The binder covered a patch of a bacterial hydroxymethylpyrimidine kinase made of a short strand, a loop and the exposed faces of neighbouring helices, a surface that mixed acidic side chains with hydrophobic ones. The binder was an antibody Fv, numbered here sequentially along each chain. Every structure and every verdict on binding below came from prediction, and none from measurement.

Target sequence: MRYNALSIAGTDPSGGAGIQADLKTFSALGVYGTTVMTALVAQNTCGVHSVYDLSPDFVAAQLDAVLSDVRIDSAKIGMLSNASIIDVVCDKLQQYPIPFVVLDTVMLAKSGDPLLQPDAIDKMFTQLLPPR

Starting design: VH: EVKLHQSGAELVNPGASVKISCKAPGYTFTTSIMEWVKQRPGHGLEWIGEISLRSGHTNYNEKFKDKATFTADTSSNTAYMQLSSLTSDDSAVYYCAKPSMLYWGQGTTVTVSS VL: DIELTQSPSSMYASLGERVTITCKASQDVMNMLNWFQQKPGKSPKTLIYHANKLQDGVPSRFSGSGSGQDYSLIISSLEFEDMGIYYCLQSFATPLTFGGGTKLELK

This is the structural model for those sequences.
């Protein structure tokens, strides 16, 4: 049986993080990888130069396209560029349950945005993770 | 069919504030995001921003970040938009909507007296 | 900001005519393009979402086409109730933006 994984994150054209790194990891493990992009990032190994944020609605459309078509066994949630995207991801995970979800909260500590600080992000995903 | 229900028309003085409500039936919608839109006669439509009814998180159009303030009451599934320091340019019909503008409220007319 | 340009800004058409309204985006919006109708004094009613998907309860004479930057709303056979103003909306990127509208009048 094929193991199917999903990466929900921004891009990293340097290949060291984001959906690029996640796809490399999935491929190295023999896992069928899928992606949902949350932002387009112009960066190299030395830093981030610019970010083009995708709308929450486009993130939702990508999630619908993948999750309605492919049974996903596990998902990794990486860079989320703003709080509205986080809420869209939460909504879709309630609509399309995934057995195993991993949160990567490290990226957002560098933002000046109070809604994207580590404690704000952690609170939102704590509300998601204990569903009944 | 269940629809978004907005509060009634407002007539307000310049410099004052107004608060508009939009109630969504929680069991009818799978999305937590509520959009806010401004329509002035003859000026088309402008996106003001959005708020999550789940978390209260907001995302504002830069043009409106000093004009509009969104809040939400999760228990009543109600979104609110406050408009501050009102001028005649704020006279408009204001809509709430569900993404991607698939469902619209009936609109709330705000008239700022001159 | 993504700019949407609708054409024409207004038009006259006869009952039973095929009507086409266009919306051109300043960049690719990846089919995240909706069409809605607004009659005088009424709230908007969404007709087409994601470029070509018909909203529930909307008559099948309405359809949408296009991709990339160029999108069209088509009314296959105009009916009296179709008069009003038609808007496009992109939801690919924030801020969400609207076209200027196309006023559709009988005759």
């Amino acid at each position: 049986m094929r193991y199917n994984a999903l990466s929900i994150a921004g891009t990293d054209p340097s290949g060291g993080a984001g959906i690029q790194a996640d796809l490399k990891t999935f491929s190295a493990l023999g896992v069928y990888g899928t992606t949902v992009m949350t932002a387009l990032v112009a960066q190299n190994t030395c830093g981030v130069h610019s970010v083009y944020d995708l709308s929450p609605d486009f993130v939702a459309a990508q999630l619908d396209a993948v999750l309605s078509d492919v049974r996903i066994d596990s998902a990794k949630i990486g860079m989320l560029s703003n709080a509205s995207i986080i809420d869209v991801v939460c909504d879709k995970l309630q609509q399309y349950p995934i057995p195993f979800v991993v949160l990567d909260t490290v990226m957002l500590a560098k933002s000046g945005d109070p809604l994207l600080q580590p404690d704000a992000i952690d609170k939102m995903f704590t509300q998601l993770l204990p569903p009944r | 069919e269940v629809k978004l229900h907005q509060s009634g028309a407002e007539l307000v003085n310049p410099g004052a504030s107004v608060k508009i409500s939009c109630k969504a039936p929680g069991y009818t919608f799978t999305t937590s995001i509520m959009e806010w839109v401004k329509q002035r006669p003859g000026h088309g439509l402008e996106w003001i921003g959005e708020i999550s009814l789940r978390s209260g998180h907001t995302n504002y159009n830069e043009k409106f970040k000093d004009k509009a303030t969104f809040t939400a009451d999760t228990s009543s599934n109600t979104a609110y938009m406050q408009l501050s320091s009102l001028t005649s340019d704020d006279s408009a019909v204001y809509y709430c909507a569900k993404p991607s503008m698939l469902y619209w409220g009936q609109g709330t007319t705000v008239t700022v007296s001159s | 900001d993504i700019e949407l340009t609708q054409s024409p800004s207004s038009m006259y058409a006869s009952l039973g005519e095929r009507v086409t309204i266009t919306c051109k985006a300043s960049q690719d919006v990846m089919n995240m393009l909706n069409w809605f109708q607004q009659k005088p004094g009424k709230s908007p009613k969404t007709l087409i979402y994601h470029a070509n998907k018909l909203q529930d309860g909307v008559p099948s004479r309405f359809s949408g086409s296009g991709s990339g930057q160029d999108y069209s709303l088509i009314i296959s056979s105009l009916e009296f109730e179709d008069m009003g103003i038609y808007y496009c909306l992109q939801s690919f990127a924030t801020p969400l933006t609207f076209g200027g509208g196309t006023k559709l009048e009988l005759k």

At the outset, the first and second heavy-chain loops lay against the target helix bearing Asp87 and Asp91. The light chain covered target Tyr52 to Ala61, and the third loops of both chains met at target Asp57. Each mutant was compared with the template, meaning the best design up to that point.

## Mutant 1: heavy 28 and 29

The first heavy loop received isoleucine in place of Thr28 and tyrosine in place of Phe29. Neither original residue had a steady contact with the target.

The mutant outperformed the starting design in silico and became the template. Tyr29 packed against target Gln95, while Ile28 made no lasting contact. Nearby, heavy Thr31 settled against target Val88 and Asp91, although light Thr94 eased away from target Ser55. The loop may have seated itself better on the helix, but neither change was tested alone.

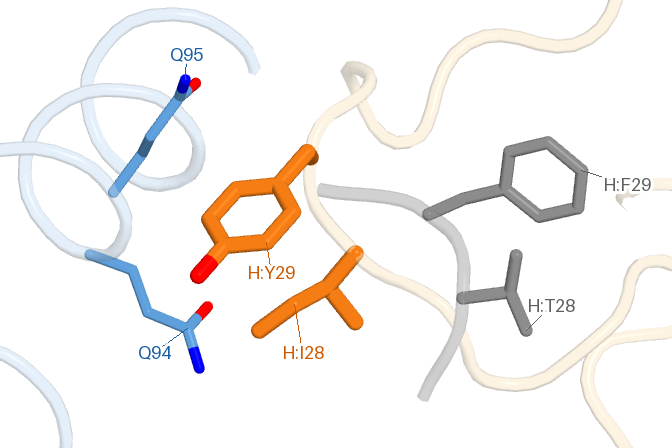
Heavy Ile28 and Tyr29 near target Gln94 and Gln95, with the old binder laid onto the new pose, old side chains in gray, new ones in orange and target residues in blue. Throughout, dashed lines are the polar contacts of just the one model drawn; the discussion ignores those that don't recur across predictions.

## Mutant 2: heavy 31 and 99

The heavy chain took isoleucine in place of Thr31 and lysine in place of Pro99. The threonine had rested on target Val88 and Asp91, and the proline had only grazed Asp57.

This pair underperformed the template in silico by a wide margin, and no reliable bound arrangement emerged. Isoleucine would have brought a larger, wholly nonpolar group beside an aspartate, and losing proline may have loosened the third heavy loop. Either could have been responsible.

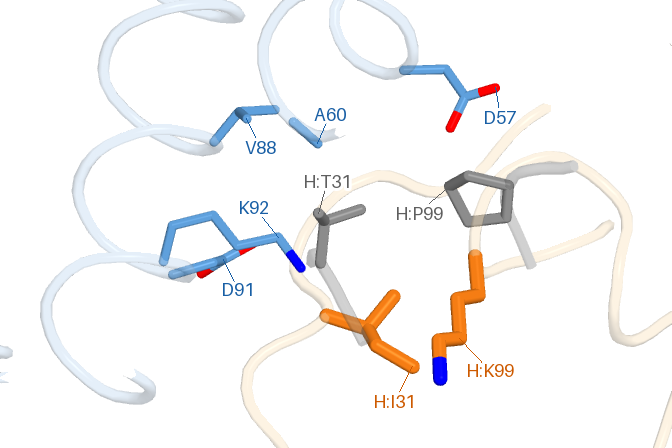
Isoleucine in place of heavy Thr31 and lysine in place of heavy Pro99, with target Asp57, Val88 and Asp91.

## Mutant 3: heavy 99 and light 91

Lysine in place of heavy Pro99 was next combined with lysine in place of light Ser91. The proline had brushed target Asp57, whereas the serine had packed against it, hydrogen-bonded to it and made a backbone hydrogen bond to target Ser55.

In silico, the mutant badly underperformed the template and could not be placed on the target with confidence. Lysines near an aspartate look attractive on paper, but a salt bridge needs room and suitable geometry, which these long side chains may have lacked.

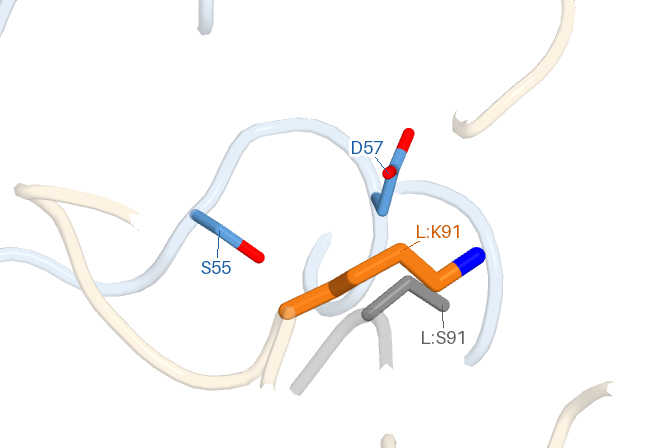
Lysine in place of light Ser91, with target Ser55 and Asp57.

## Mutant 4: heavy 33 and 57

The heavy chain received phenylalanine in place of Ile33 and glycine in place of His57. Ile33 had lain against target Val88, and His57 against Ala83, Ser84 and Leu115.

The result greatly underperformed the template in silico, leaving no trustworthy model of the complex. Phenylalanine may have crowded the helix, while glycine removed a packing ring and added flexibility. The two effects could not be separated.

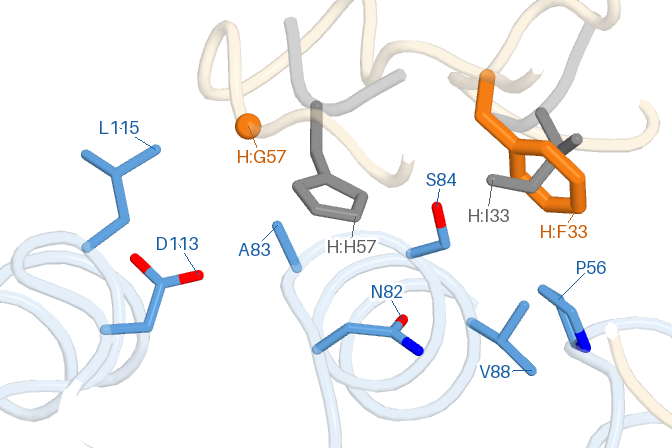
Phenylalanine in place of heavy Ile33 and glycine in place of heavy His57, with target Ala83, Ser84, Val88 and Leu115.

## Mutant 5: heavy 99

The only change was glutamine in place of heavy Pro99, the residue that skimmed target Asp57.

The mutant underperformed the template in silico. Gln99 found no steady partner, and at target Asp91, heavy Arg54 gained packing while heavy Thr31 lost it. Since proline had touched so little, its value probably lay in shaping the loop, which would also fit both mutants carrying lysine here.

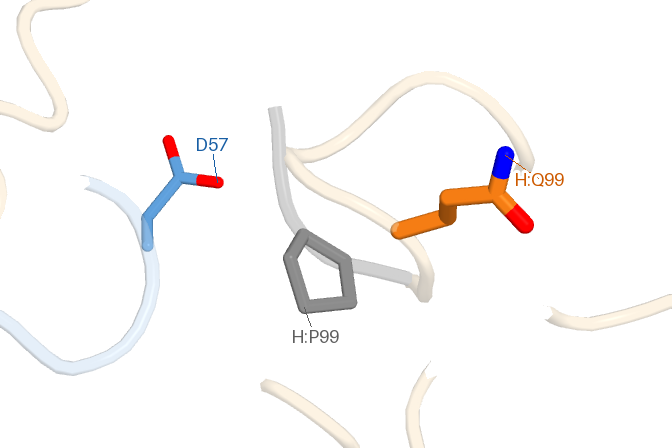
Glutamine in place of heavy Pro99, with target Asp57.

## Mutant 6: light 32

The light chain took tyrosine in place of Met32, which had nestled against target Asp57, Phe58 and Ala61.

This one change was enough for the mutant to underperform the template severely in silico, with its position on the target left uncertain. Methionine can bend to follow an uneven surface, and a broad, rigid ring probably could not occupy the same space.

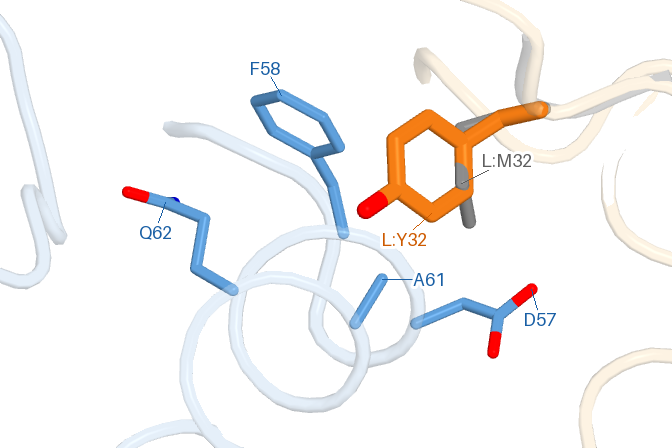
Tyrosine in place of light Met32, laid onto the earlier design's pose, with target Asp57, Phe58, Ala61 and Gln62.

## Mutant 7: heavy 54 and light 92

This mutant had tyrosine in place of heavy Arg54 and leucine in place of light Phe92. The arginine had formed a salt bridge with target Asp91 and packed along Asp87 and Cys90. The phenylalanine had leaned on target Phe58, with a backbone hydrogen bond to target Ser55.

It underperformed the template sharply in silico, and no dependable pose was found. Tyrosine could not supply the positive charge, and leucine offered Phe58 no aromatic partner, so both ends of the interface may have suffered.

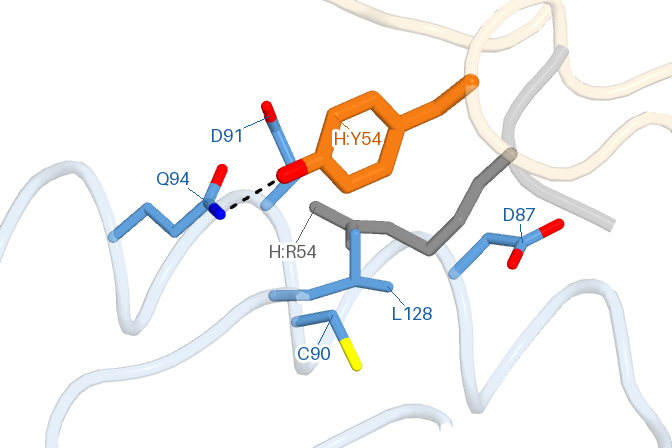
Tyrosine in place of heavy Arg54, with target Asp87, Cys90, Asp91 and Gln94.

## Mutant 8: heavy 100

Here there was leucine in place of heavy Ser100, which had hydrogen-bonded to target Asp57 through both side chain and backbone.

The mutant greatly underperformed the template in silico and yielded no convincing complex. An enclosed carboxylate needs hydrogen-bond donors to make up for lost water. Leucine probably hurt by removing a donor and pushing nonpolar bulk toward the charge.

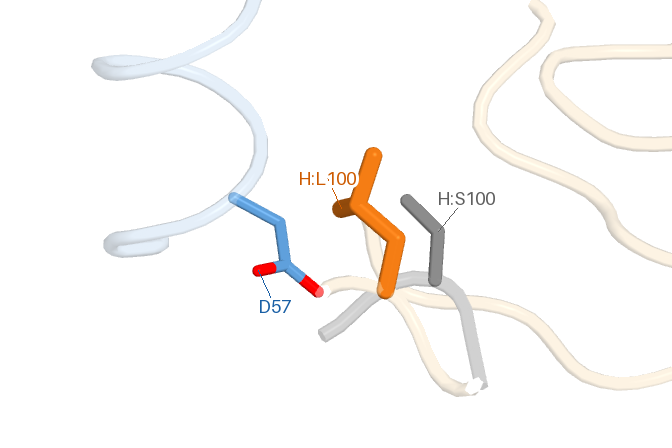
Leucine in place of heavy Ser100, with target Asp57.

## Mutant 9: heavy 52

The second heavy loop received histidine in place of Ser52, which had sat against target Asp87 and hydrogen-bonded to it.

In silico, this mutant underperformed the template by a long way, and its placement was unreliable. Histidine can also donate a hydrogen bond, so size was the likelier problem where serine had fitted so closely.

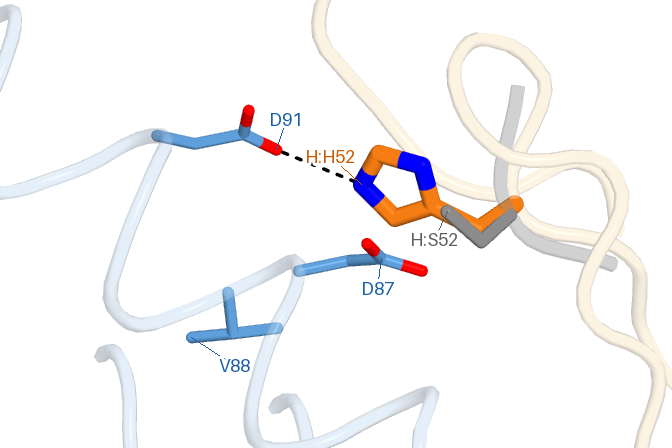
Histidine in place of heavy Ser52, with target Asp87, Val88 and Asp91.

## Mutant 10: light 93 and 94

The third light loop took isoleucine in place of Ala93 and histidine in place of Thr94. The alanine had only just reached target Tyr52 and Ser55, and the threonine had lightly touched the same serine.

The pair outperformed the template in silico and was carried forward. Ile93 packed against target Tyr52 and Leu54, His94 lay against target Ser55 and Pro56, and heavy Asn59 gained a hydrogen bond to target Ser84. The larger side chains seemed to fill spare room over largely nonpolar groups, though their separate contributions remained unknown.

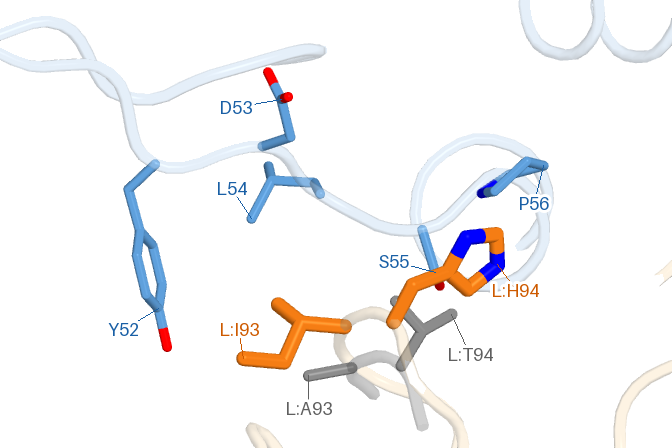
Isoleucine in place of light Ala93 and histidine in place of light Thr94, with target Tyr52 to Pro56.

## Mutant 11: heavy 50 and light 93

The changes were phenylalanine in place of heavy Glu50 and valine in place of light Ile93. The glutamate had made glancing contact with target Pro56 and Ser84, while the isoleucine had covered Tyr52 and Leu54.

Together they underperformed the template heavily in silico. Phe50 packed on target Pro56 and Ser84, and heavy Ile33 also reached Pro56, but Val93 kept only Tyr52. Heavy Thr31 left target Val88, heavy Asn59 lost its bond to Ser84, and heavy Ser100 lost its backbone bond to Asp57. The ring may have displaced its neighbours, or the shorter valine may have mattered; either way, the new packing did not compensate.

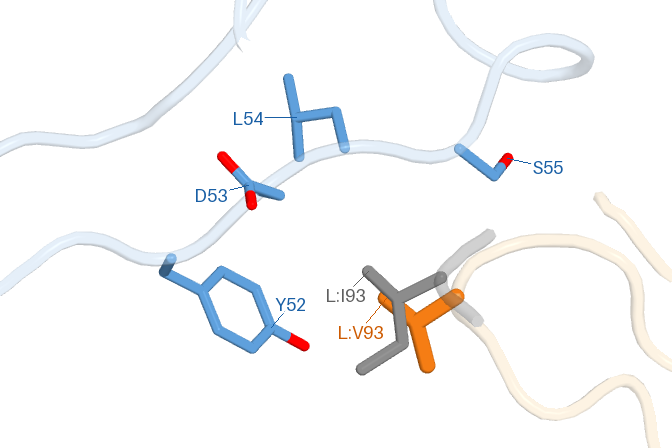
Valine in place of light Ile93, with target Tyr52 to Ser55.

## Mutant 12: light 91

This mutant carried methionine in place of light Ser91, whose hydroxyl had bonded to target Asp57 and whose backbone had bonded to target Ser55.

It underperformed the template markedly in silico. Met91 kept the backbone bond and packed against Asp57 but no longer hydrogen-bonded to it. That aspartate also lost its backbone bond from heavy Ser100 and now lay close to heavy Glu35 and Glu50, which share its charge. Like the earlier lysine result, this suggested that the site needed a small hydroxyl side chain.

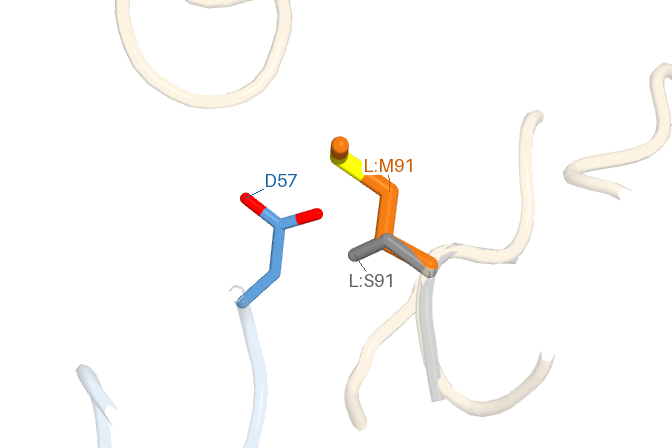
Methionine in place of light Ser91, with target Asp57.

## Mutant 13: heavy 31 and 55

The heavy chain received alanine in place of Thr31, which had packed on target Val88, and histidine in place of Ser55, which had hydrogen-bonded to target Asp87.

The outcome was a mutant that greatly underperformed the template in silico. His55 kept the hydrogen bond and packed against target Asp87 and Met124, while Ala31 merely grazed Asp91. Heavy Ser52 and Arg54 stopped packing on Asp87, and Arg54 lost a hydrogen bond to target Gln94. The histidine may have nudged its loop off the helix, but losing threonine could equally have been costly.

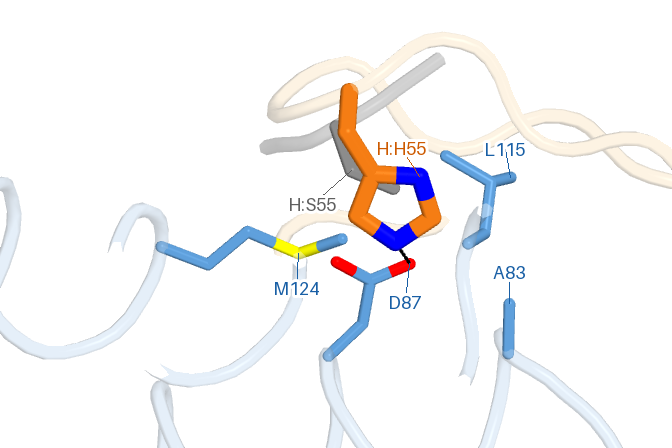
Histidine in place of heavy Ser55, with target Ala83, Asp87, Leu115 and Met124.

## Mutant 14: heavy 102

The third heavy loop took arginine in place of Leu102, which had no lasting contact with the target.

This mutant outperformed the template in silico and replaced it. Arg102 made no steady contact either, and heavy Ser100 lost its backbone bond to target Asp57 while keeping the side-chain one. The contacts did not explain the gain, although a distant attraction to the acidic surface was conceivable.

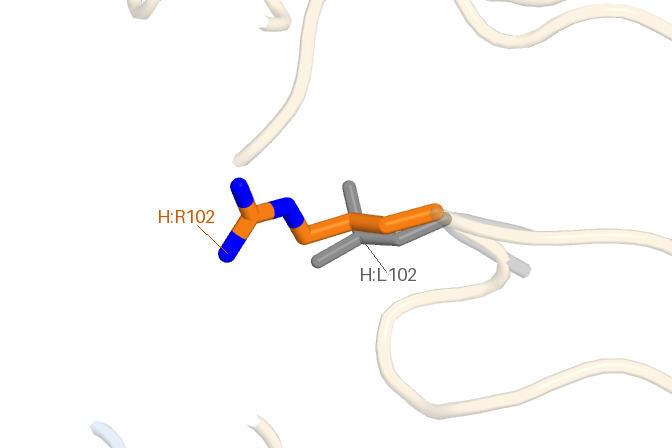
Arginine in place of heavy Leu102, with no target residue close enough to be drawn.

## What the predictions favored

Mutant 14 was the best design overall, carrying heavy Ile28, Tyr29 and Arg102 with light Ile93 and His94. It far outperformed the starting design in silico, and its interface was predicted with confidence.

Final design: VH: EVKLHQSGAELVNPGASVKISCKAPGYIYTTSIMEWVKQRPGHGLEWIGEISLRSGHTNYNEKFKDKATFTADTSSNTAYMQLSSLTSDDSAVYYCAKPSMRYWGQGTTVTVSS VL: DIELTQSPSSMYASLGERVTITCKASQDVMNMLNWFQQKPGKSPKTLIYHANKLQDGVPSRFSGSGSGQDYSLIISSLEFEDMGIYYCLQSFIHPLTFGGGTKLELK

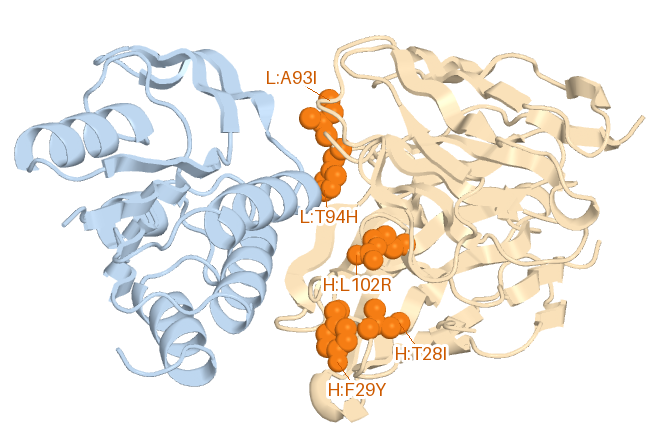
The whole final complex, with the target in pale blue, the binder in pale orange and side chains that differ from the start as orange spheres.

Target aspartates anchored the modelled interface, and the predictions favored small hydroxyl side chains beside them: light Ser91 and heavy Ser100 at Asp57, and heavy Ser52 and probably heavy Ser55 at Asp87. Target Asp91 was held by heavy Ser32, which was never varied, and by the positive charge of heavy Arg54. Target Phe58 suited flexible light Met32 and probably aromatic light Phe92, while heavy Pro99 seemed to support its loop.

Predicted gains came at positions with little or no previous contact, including larger side chains at light 93 and 94 over target Tyr52 to Pro56. The predictions argued against adding bulk at snug positions, removing hydrogen-bond donors from the aspartates, and accepting new packing at the expense of the existing polar network.